Tuning a minibinder against a bacterial XRE family regulator

The target is a bacterial transcriptional regulator of the XRE family, possibly a single domain of it: MSSIGDYLRLLRTKRNLSLNDVFNSTGITTTRLNRIELGQVNEPSPLVLKKLSELYQVDLIKLYKMAGYLEDKDIGERVVPFSNYEILDNEECEYIQNTIDFFIRKNHR

The starting design is a 64-residue minibinder with three helices: MLEEFRRELRAALESGNYSFDEKIDIAHNYYLPAMRAAGIPDDAEGNALEVRIFRTAIEVVREV

Co-folded model of the target and the binder:
Amino acid sequence: MSSIGDYLRLLRTKRNLSLNDVFNSTGITTTRLNRIELGQVNEPSPLVLKKLSELYQVDLIKLYKMAGYLEDKDIGERVVPFSNYEILDNEECEYIQNTIDFFIRKNHR
Amino acid sequence: MLEEFRRELRAALESGNYSFDEKIDIAHNYYLPAMRAAGIPDDAEGNALEVRIFRTAIEVVREV
Repeated sequence: MSSIGDYLRLLRTKRNLSLNDVFNSTGITTTRLNRIELGQVNEPSPLVLKKLSELYQVDLIKLYKMAGYLEDKDIGERVVPFSNYEILDNEECEYIQNTIDFFIRKNHR
Repeated sequence: MLEEFRRELRAALESGNYSFDEKIDIAHNYYLPAMRAAGIPDDAEGNALEVRIFRTAIEVVREV
């Protein structure tokens, strides 16, 4: 059972995108994307994963790791002090980013 | 073929001081033309040559 396929389907549906919406944005056919999401593709095209990472605004390196192209040792230490942020949609991420910016920005430095 | 691709990509990666993310972006810029040169069509999943070219690119990234 493909974890990357399930993850990609979750990313798409959380953003309320149909398979046709993705095709219109990326050129990836609905049949091709559906096969990937169903776990019917053992090694998804690196180009497809790059297009999806750009559309969904998620970390391409994570997709390559989930597809088996990269391992934890290849990635090195990516210092991320938060968990679960990759599940957030764009609006949720923007809210968090605005909060971070607020804390960093002071009236006086 | 793959040997030339490997040499060209290594030279590109060694020409600067790149982060891992930047190295991956550079590898992609070489991967796409290599796919075209190999005549890989935009067809069904599981194209073994496409994946092998990309895995070769990843090997180079690991070495640099």

The site combines a largely nonpolar patch (target P46, L47, I61, Y64, Y69, L70 and I75) with charged residues, including target R35, E43, K50, D74 and R78. The binder meets it with helices 2 and 3 and the loop between them.

All structures here are computed, and every binding outcome is a prediction from a modelled interface, not a measurement. Each mutant is compared with its parent, the best design so far, and mutations always refer to binder positions.

1. What does D42→E, a longer acid in the loop, do? Result: predicted binding is essentially unchanged, and the parent stays. D42 only grazes target R32, whereas glutamate rests against target L47. The extra methylene changes the contact while preserving the charge, with no evident benefit.

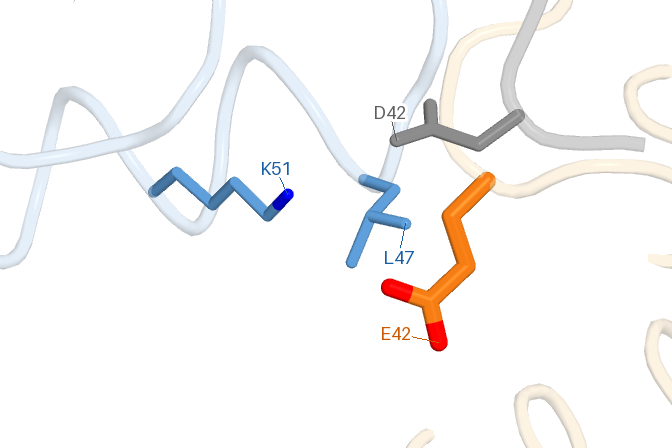
D42→E near target L47 and K51, with the parent overlaid on the new pose, the old side chain gray, the new one orange and target residues blue. Dashes in these pictures mark polar contacts in a single prediction; a bond that most other predictions lack is treated as absent in the text.

2. What if three charged residues turn nonpolar, with E45→A/E50→L/R62→F? Result: the modelled interface deteriorates sharply. In the parent, E45 and R62 form salt bridges with target R35 and D74, and E50 hydrogen-bonds to target S45. The replacements cannot make these side-chain bonds, which may explain why the mutant has no reliable placement. No single mutation can be blamed.

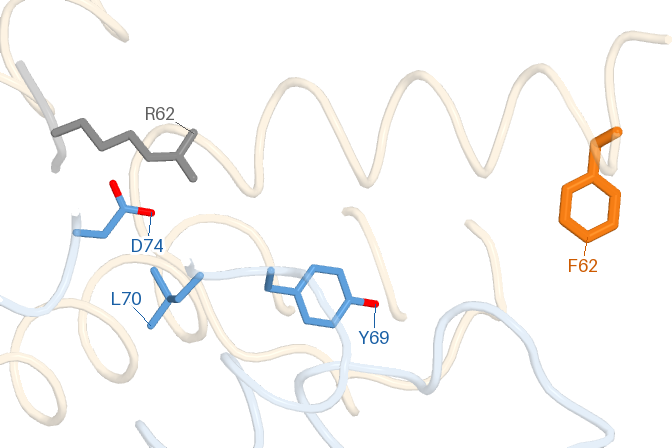
R62→F near target Y69, L70 and D74, with the mutant overlaid on the parent's pose.

3. How does H28→E fare in helix 2? Result: predicted binding stays about level, so histidine remains. H28 lies against target K50 and Y64 and hydrogen-bonds to the latter. Glutamate gives up Y64 for a salt bridge with K50, while binder Y31 picks up a hydrogen bond to Y64 and leaves target P46. Gains and losses seem to cancel.

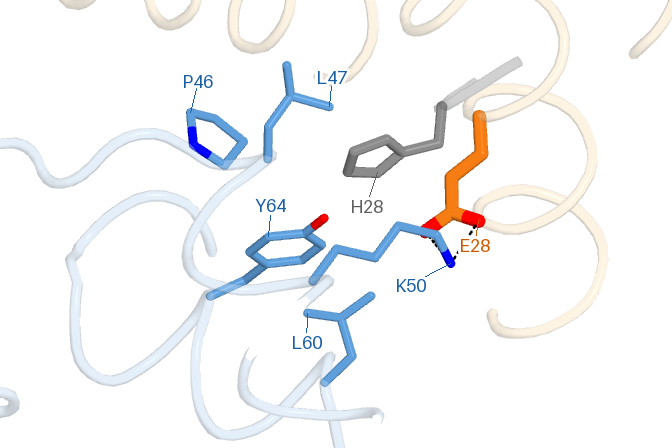
H28→E among target P46, L47, K50, L60 and Y64.

4. What comes of E50→H/F54→I/I58→T in helix 3? Result: predicted binding is greatly reduced. The parent's E50 bonds to target S45, F54 covers target P46, Y64 and Y69, and I58 meets target L70. Smaller or more polar side chains at 54 and 58 plausibly cover this patch poorly, but the mutant gives no trustworthy pose to inspect.

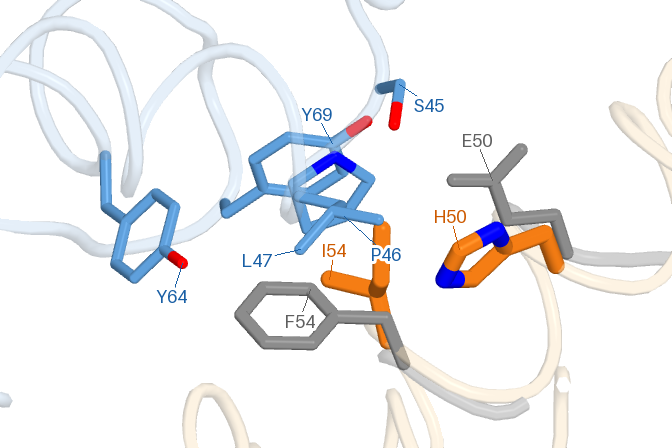
F54→I and E50→H overlaid on the parent's pose, near target S45, P46, L47, Y64 and Y69.

5. Does an aromatic loop residue, E45→F, make a difference? Result: the modelled interface is about as good as before, and the mutation is not kept. The salt bridge to target R35 gives way to packing against target I28, R32, L47, V48 and K51, plus a backbone hydrogen bond to R32. The new contacts appear only to repay the lost charge pair.

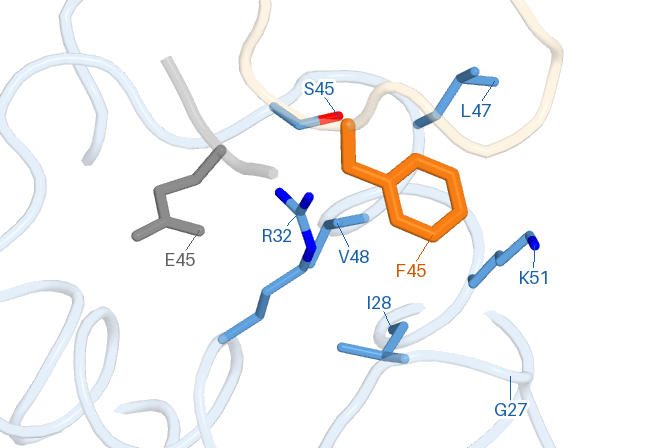
E45→F near target I28, R32, L47, V48 and K51, with the parent overlaid on the new pose.

6. How does the binder respond to D21→W/H28→Y/F54→L? Result: the combination is predicted to impair binding. W21 touches target I61 in place of D21's salt bridge with target R78, and Y28 retains the hydrogen bond to target Y64. L54 meets the same residues as F54 with a smaller side chain, while binder R55 loses target E43 and Y69. The missing salt bridges may contribute.

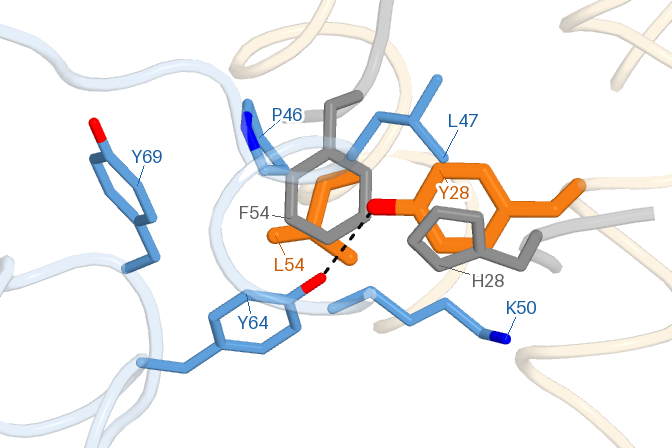
H28→Y and F54→L beside target P46, L47, K50, Y64 and Y69.

7. What about a ring with a hydroxyl, E45→Y? Result: predicted binding is effectively unchanged, so E45 stays. Tyrosine trades the salt bridge with target R35 for packing on target R32, L47 and V48 and hydrogen bonds to R32 and target K51. As with phenylalanine, the exchange looks even.

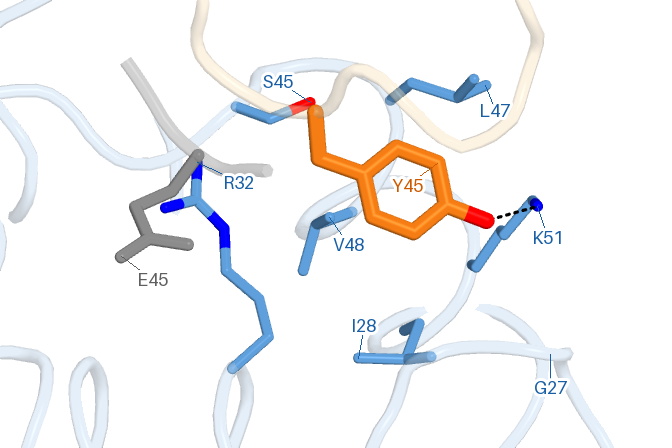
E45→Y near target R32, L47, V48 and K51, with the parent overlaid on the new pose.

8. What happens with F20→L/H28→Y/F54→L? Result: the modelled interface deteriorates severely. The parent's F20 spans target I61, L70, D74 and I75, while H28 and F54 both meet target Y64. Shrinking both phenylalanines may remove too much nonpolar surface, although the mutant's position is too uncertain to confirm this.

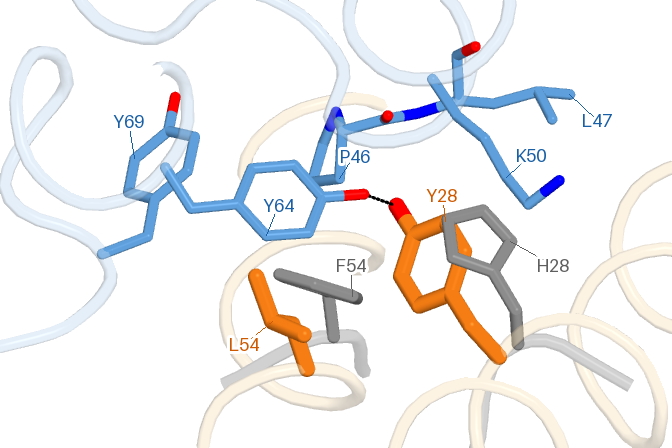
H28→Y and F54→L shown with target P46, L47, K50, Y64 and Y69.

9. Does more bulk in helix 2, L32→F, matter? Result: predicted binding is much the same, and leucine is retained. L32 contacts target L47, and phenylalanine also reaches target K50. Touching that flexible lysine apparently adds little.

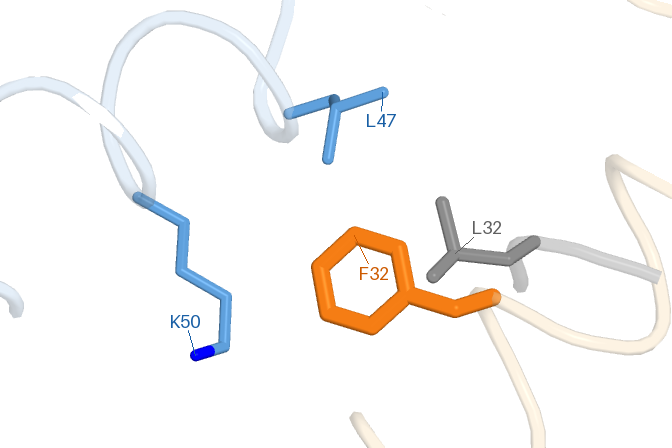
L32→F next to target L47 and K50.

10. What do F5→L/S15→A/Y30→H do in helices 1 and 2? Result: the modelled interface improves, and this mutant becomes the parent. None of these positions holds a lasting contact with the target before or after, so direct contacts do not explain the gain. Elsewhere, binder D21 and D42 settle against target I61 and L47, respectively, though D21 also nears the like-charged target D59. A subtle adjustment of the helices is possible.

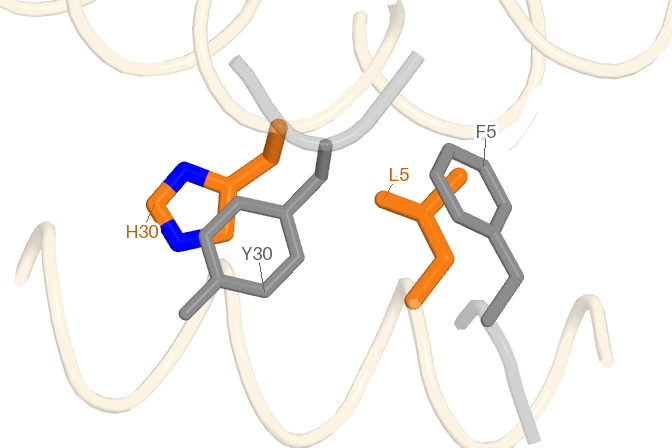
F5→L and Y30→H, with no target residue near enough to draw.

11. What is the effect of removing a charge with R55→M? Result: predicted binding is about unchanged, and arginine stays. R55 forms a salt bridge with target E43, hydrogen-bonds to the backbone of target G68 and leans on target Y69. Methionine keeps only the Y69 contact, suggesting that a long nonpolar side chain can suffice here.

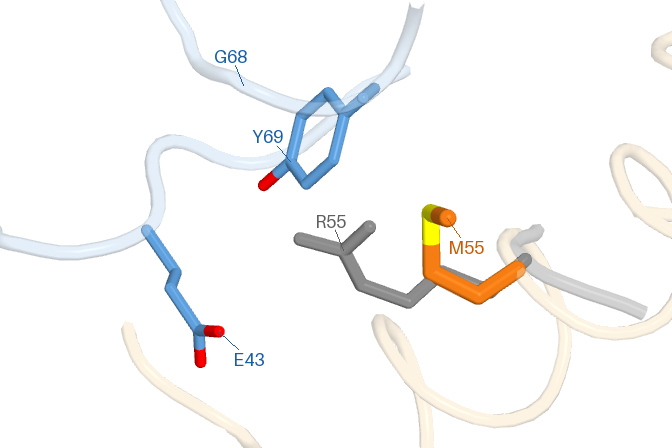
R55→M near target E43, G68 and Y69.

12. How does adding a charge with F54→R play out? Result: it is predicted to impair binding greatly. F54 sits against target P46, Y64 and Y69, whereas the arginine mutant finds no dependable pose. A flexible, charged side chain is probably a poor match for these proline and tyrosine rings.

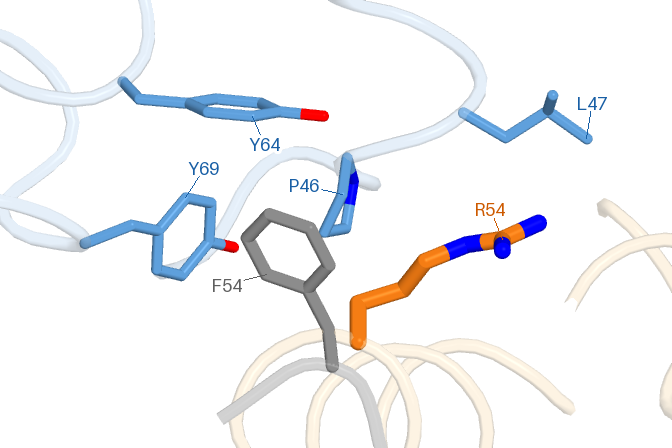
F54→R with target P46, L47, Y64 and Y69.

13. And what about a small polar residue, F54→S? Result: predicted binding is again strongly reduced. Serine keeps target P46 but loses target Y64 and Y69. The binder shifts, and its F20 leaves target L70 and I75 for L60 and Y64. The ring at 54 therefore seems to help position the whole interface.

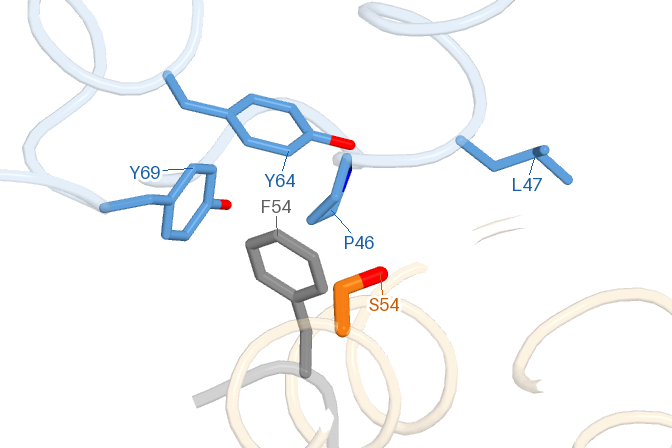
F54→S with target P46, L47, Y64 and Y69.

14. What follows from a nonpolar ring in helix 2, H28→F? Result: predicted binding is improved, and F28 is carried forward. In this parent, H28 touches target L47 and K50 and hydrogen-bonds to target Y64. Phenylalanine keeps the packing without the bond, and may better suit the leucine and the lysine's hydrocarbon stem. Binder D21 also ceases to crowd target D59, which could help.

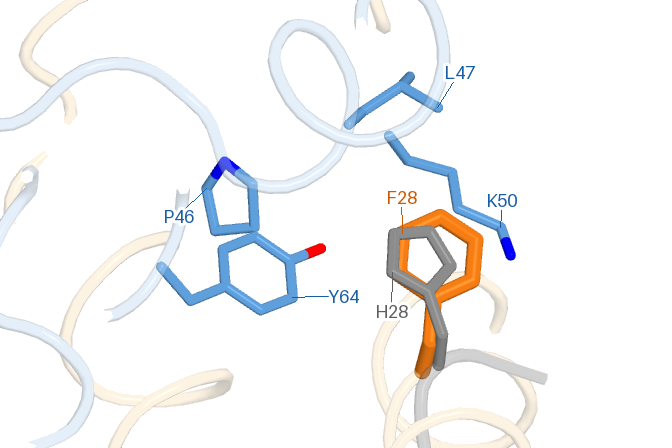
H28→F beside target P46, L47, K50 and Y64.

15. What does the loop make of G46→D? Result: the mutation is predicted to improve binding and joins the parent. Glycine has no consistent target contact, and aspartate merely brushes target V41, too little to explain the gain. It might restrict the loop's flexibility or complement the positive charge of nearby target R35, although no salt bridge appears.

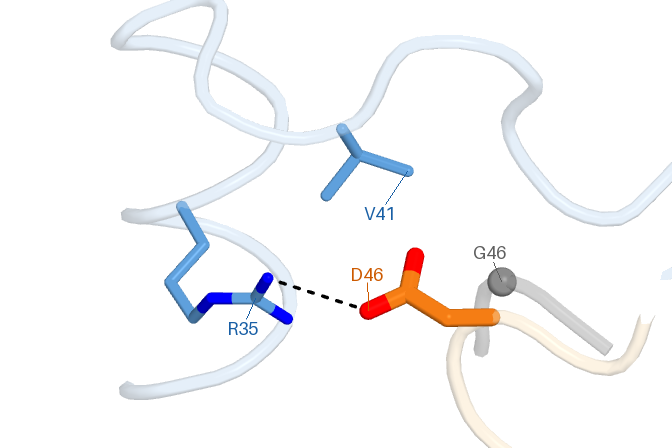
G46→D near target R35 and V41.

16. How does D46→F compare at the same spot? Result: the modelled interface deteriorates substantially. The light touch on target V41 disappears, and the ring finds no stable partner. Binder I40 gains contacts with target R32 and K51, while binder Y31 loses target P46 and L47. The bulky residue may rearrange the loop at the expense of helix 2.

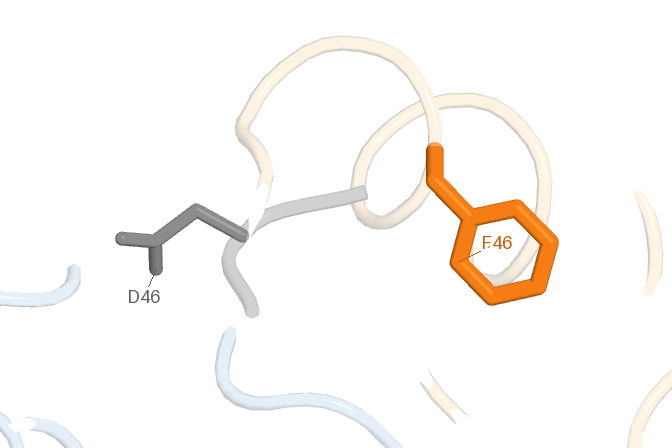
D46→F, with the parent overlaid on the new pose and no target residue near enough to draw.

17. What if L5→F/A15→S/F28→H restores three starting residues? Result: predicted binding is reduced. Positions 5 and 15 still lack steady target contacts, while H28 keeps target K50 but loses target L47. This agrees with the earlier preference for F28, though the helix 1 mutations may contribute too.

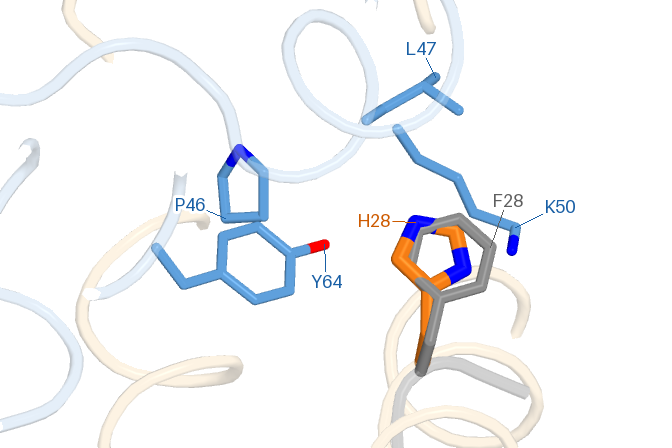
F28→H beside target P46, L47, K50 and Y64.

18. Where does F20→Y/D43→E/D46→Y lead? Result: the modelled interface deteriorates. Y20 holds target I61 and D74 but loses F20's contacts with target L70, I75 and R78. Binder position 43 skims target R32 either way, and Y46 grazes target E43 instead of V41. A hydroxyl on the nonpolar patch or the loss of D46 could be responsible, but neither is tested alone here.

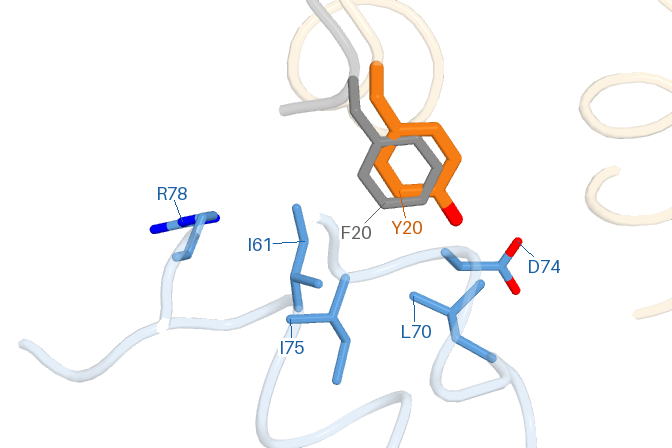
F20→Y among target I61, L70, D74, I75 and R78.

19. What does D25→Y change in helix 2? Result: predicted binding is roughly unchanged, and aspartate remains. D25 forms a salt bridge with target K50, whereas tyrosine lies against K50 and target L60. Once more, packing seems to substitute for a charge pair without surpassing it.

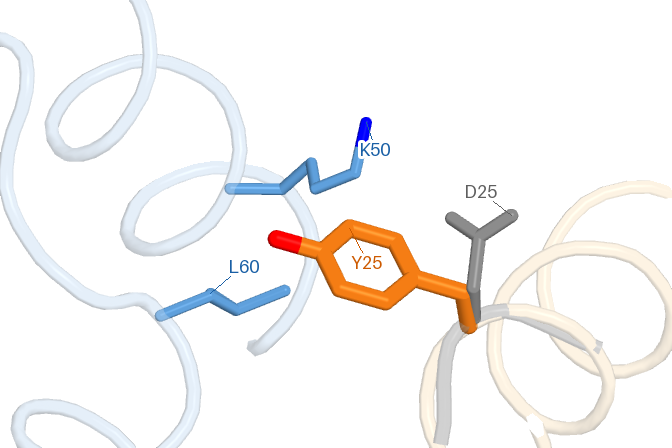
D25→Y next to target K50 and L60.

The best design is mutant 15, which carries F5→L/S15→A/H28→F/Y30→H/G46→D. Its interface is modelled with confidence, and its predicted binding is greatly improved over the start.

Its sequence is: MLEELRRELRAALEAGNYSFDEKIDIAFNHYLPAMRAAGIPDDAEDNALEVRIFRTAIEVVREV

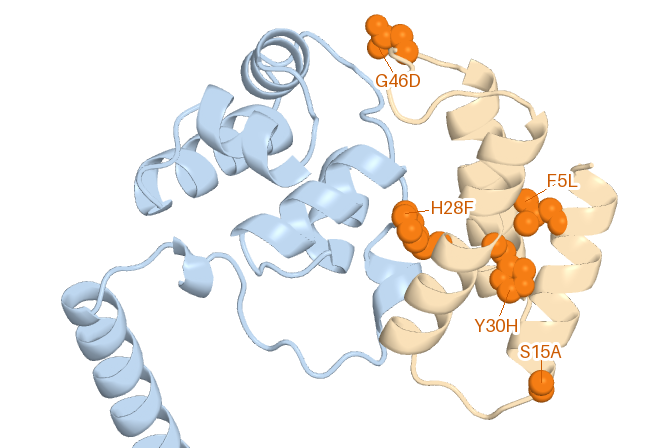
The final complex, with the target pale blue, the binder pale orange and side chains that differ from the start as orange spheres.

For this target, the predictions favor a nonpolar binder face built around three phenylalanines. F54 covers target P46, Y64 and Y69, F28 meets target L47 and K50, and F20 spans target I61, L70 and I75. Single mutations support F54 and F28, while the case for F20 rests on its contacts and on combined mutations. Binder I24, Y31, L32, V51 and I58 complete this face.

Around it, the favored design pairs binder D21, D25, E45, R55 and R62 with opposite charges, and binder E50 hydrogen-bonds to target S45. Positions 25, 45 and 55 can each trade a salt bridge for packing with little predicted change. The predictions also prefer aspartate at binder position 46 and the L5/A15/H30 set, despite little or no direct contact. They argue against charged or small polar residues at 54, an aromatic ring at 46, and stripping several polar contacts at once.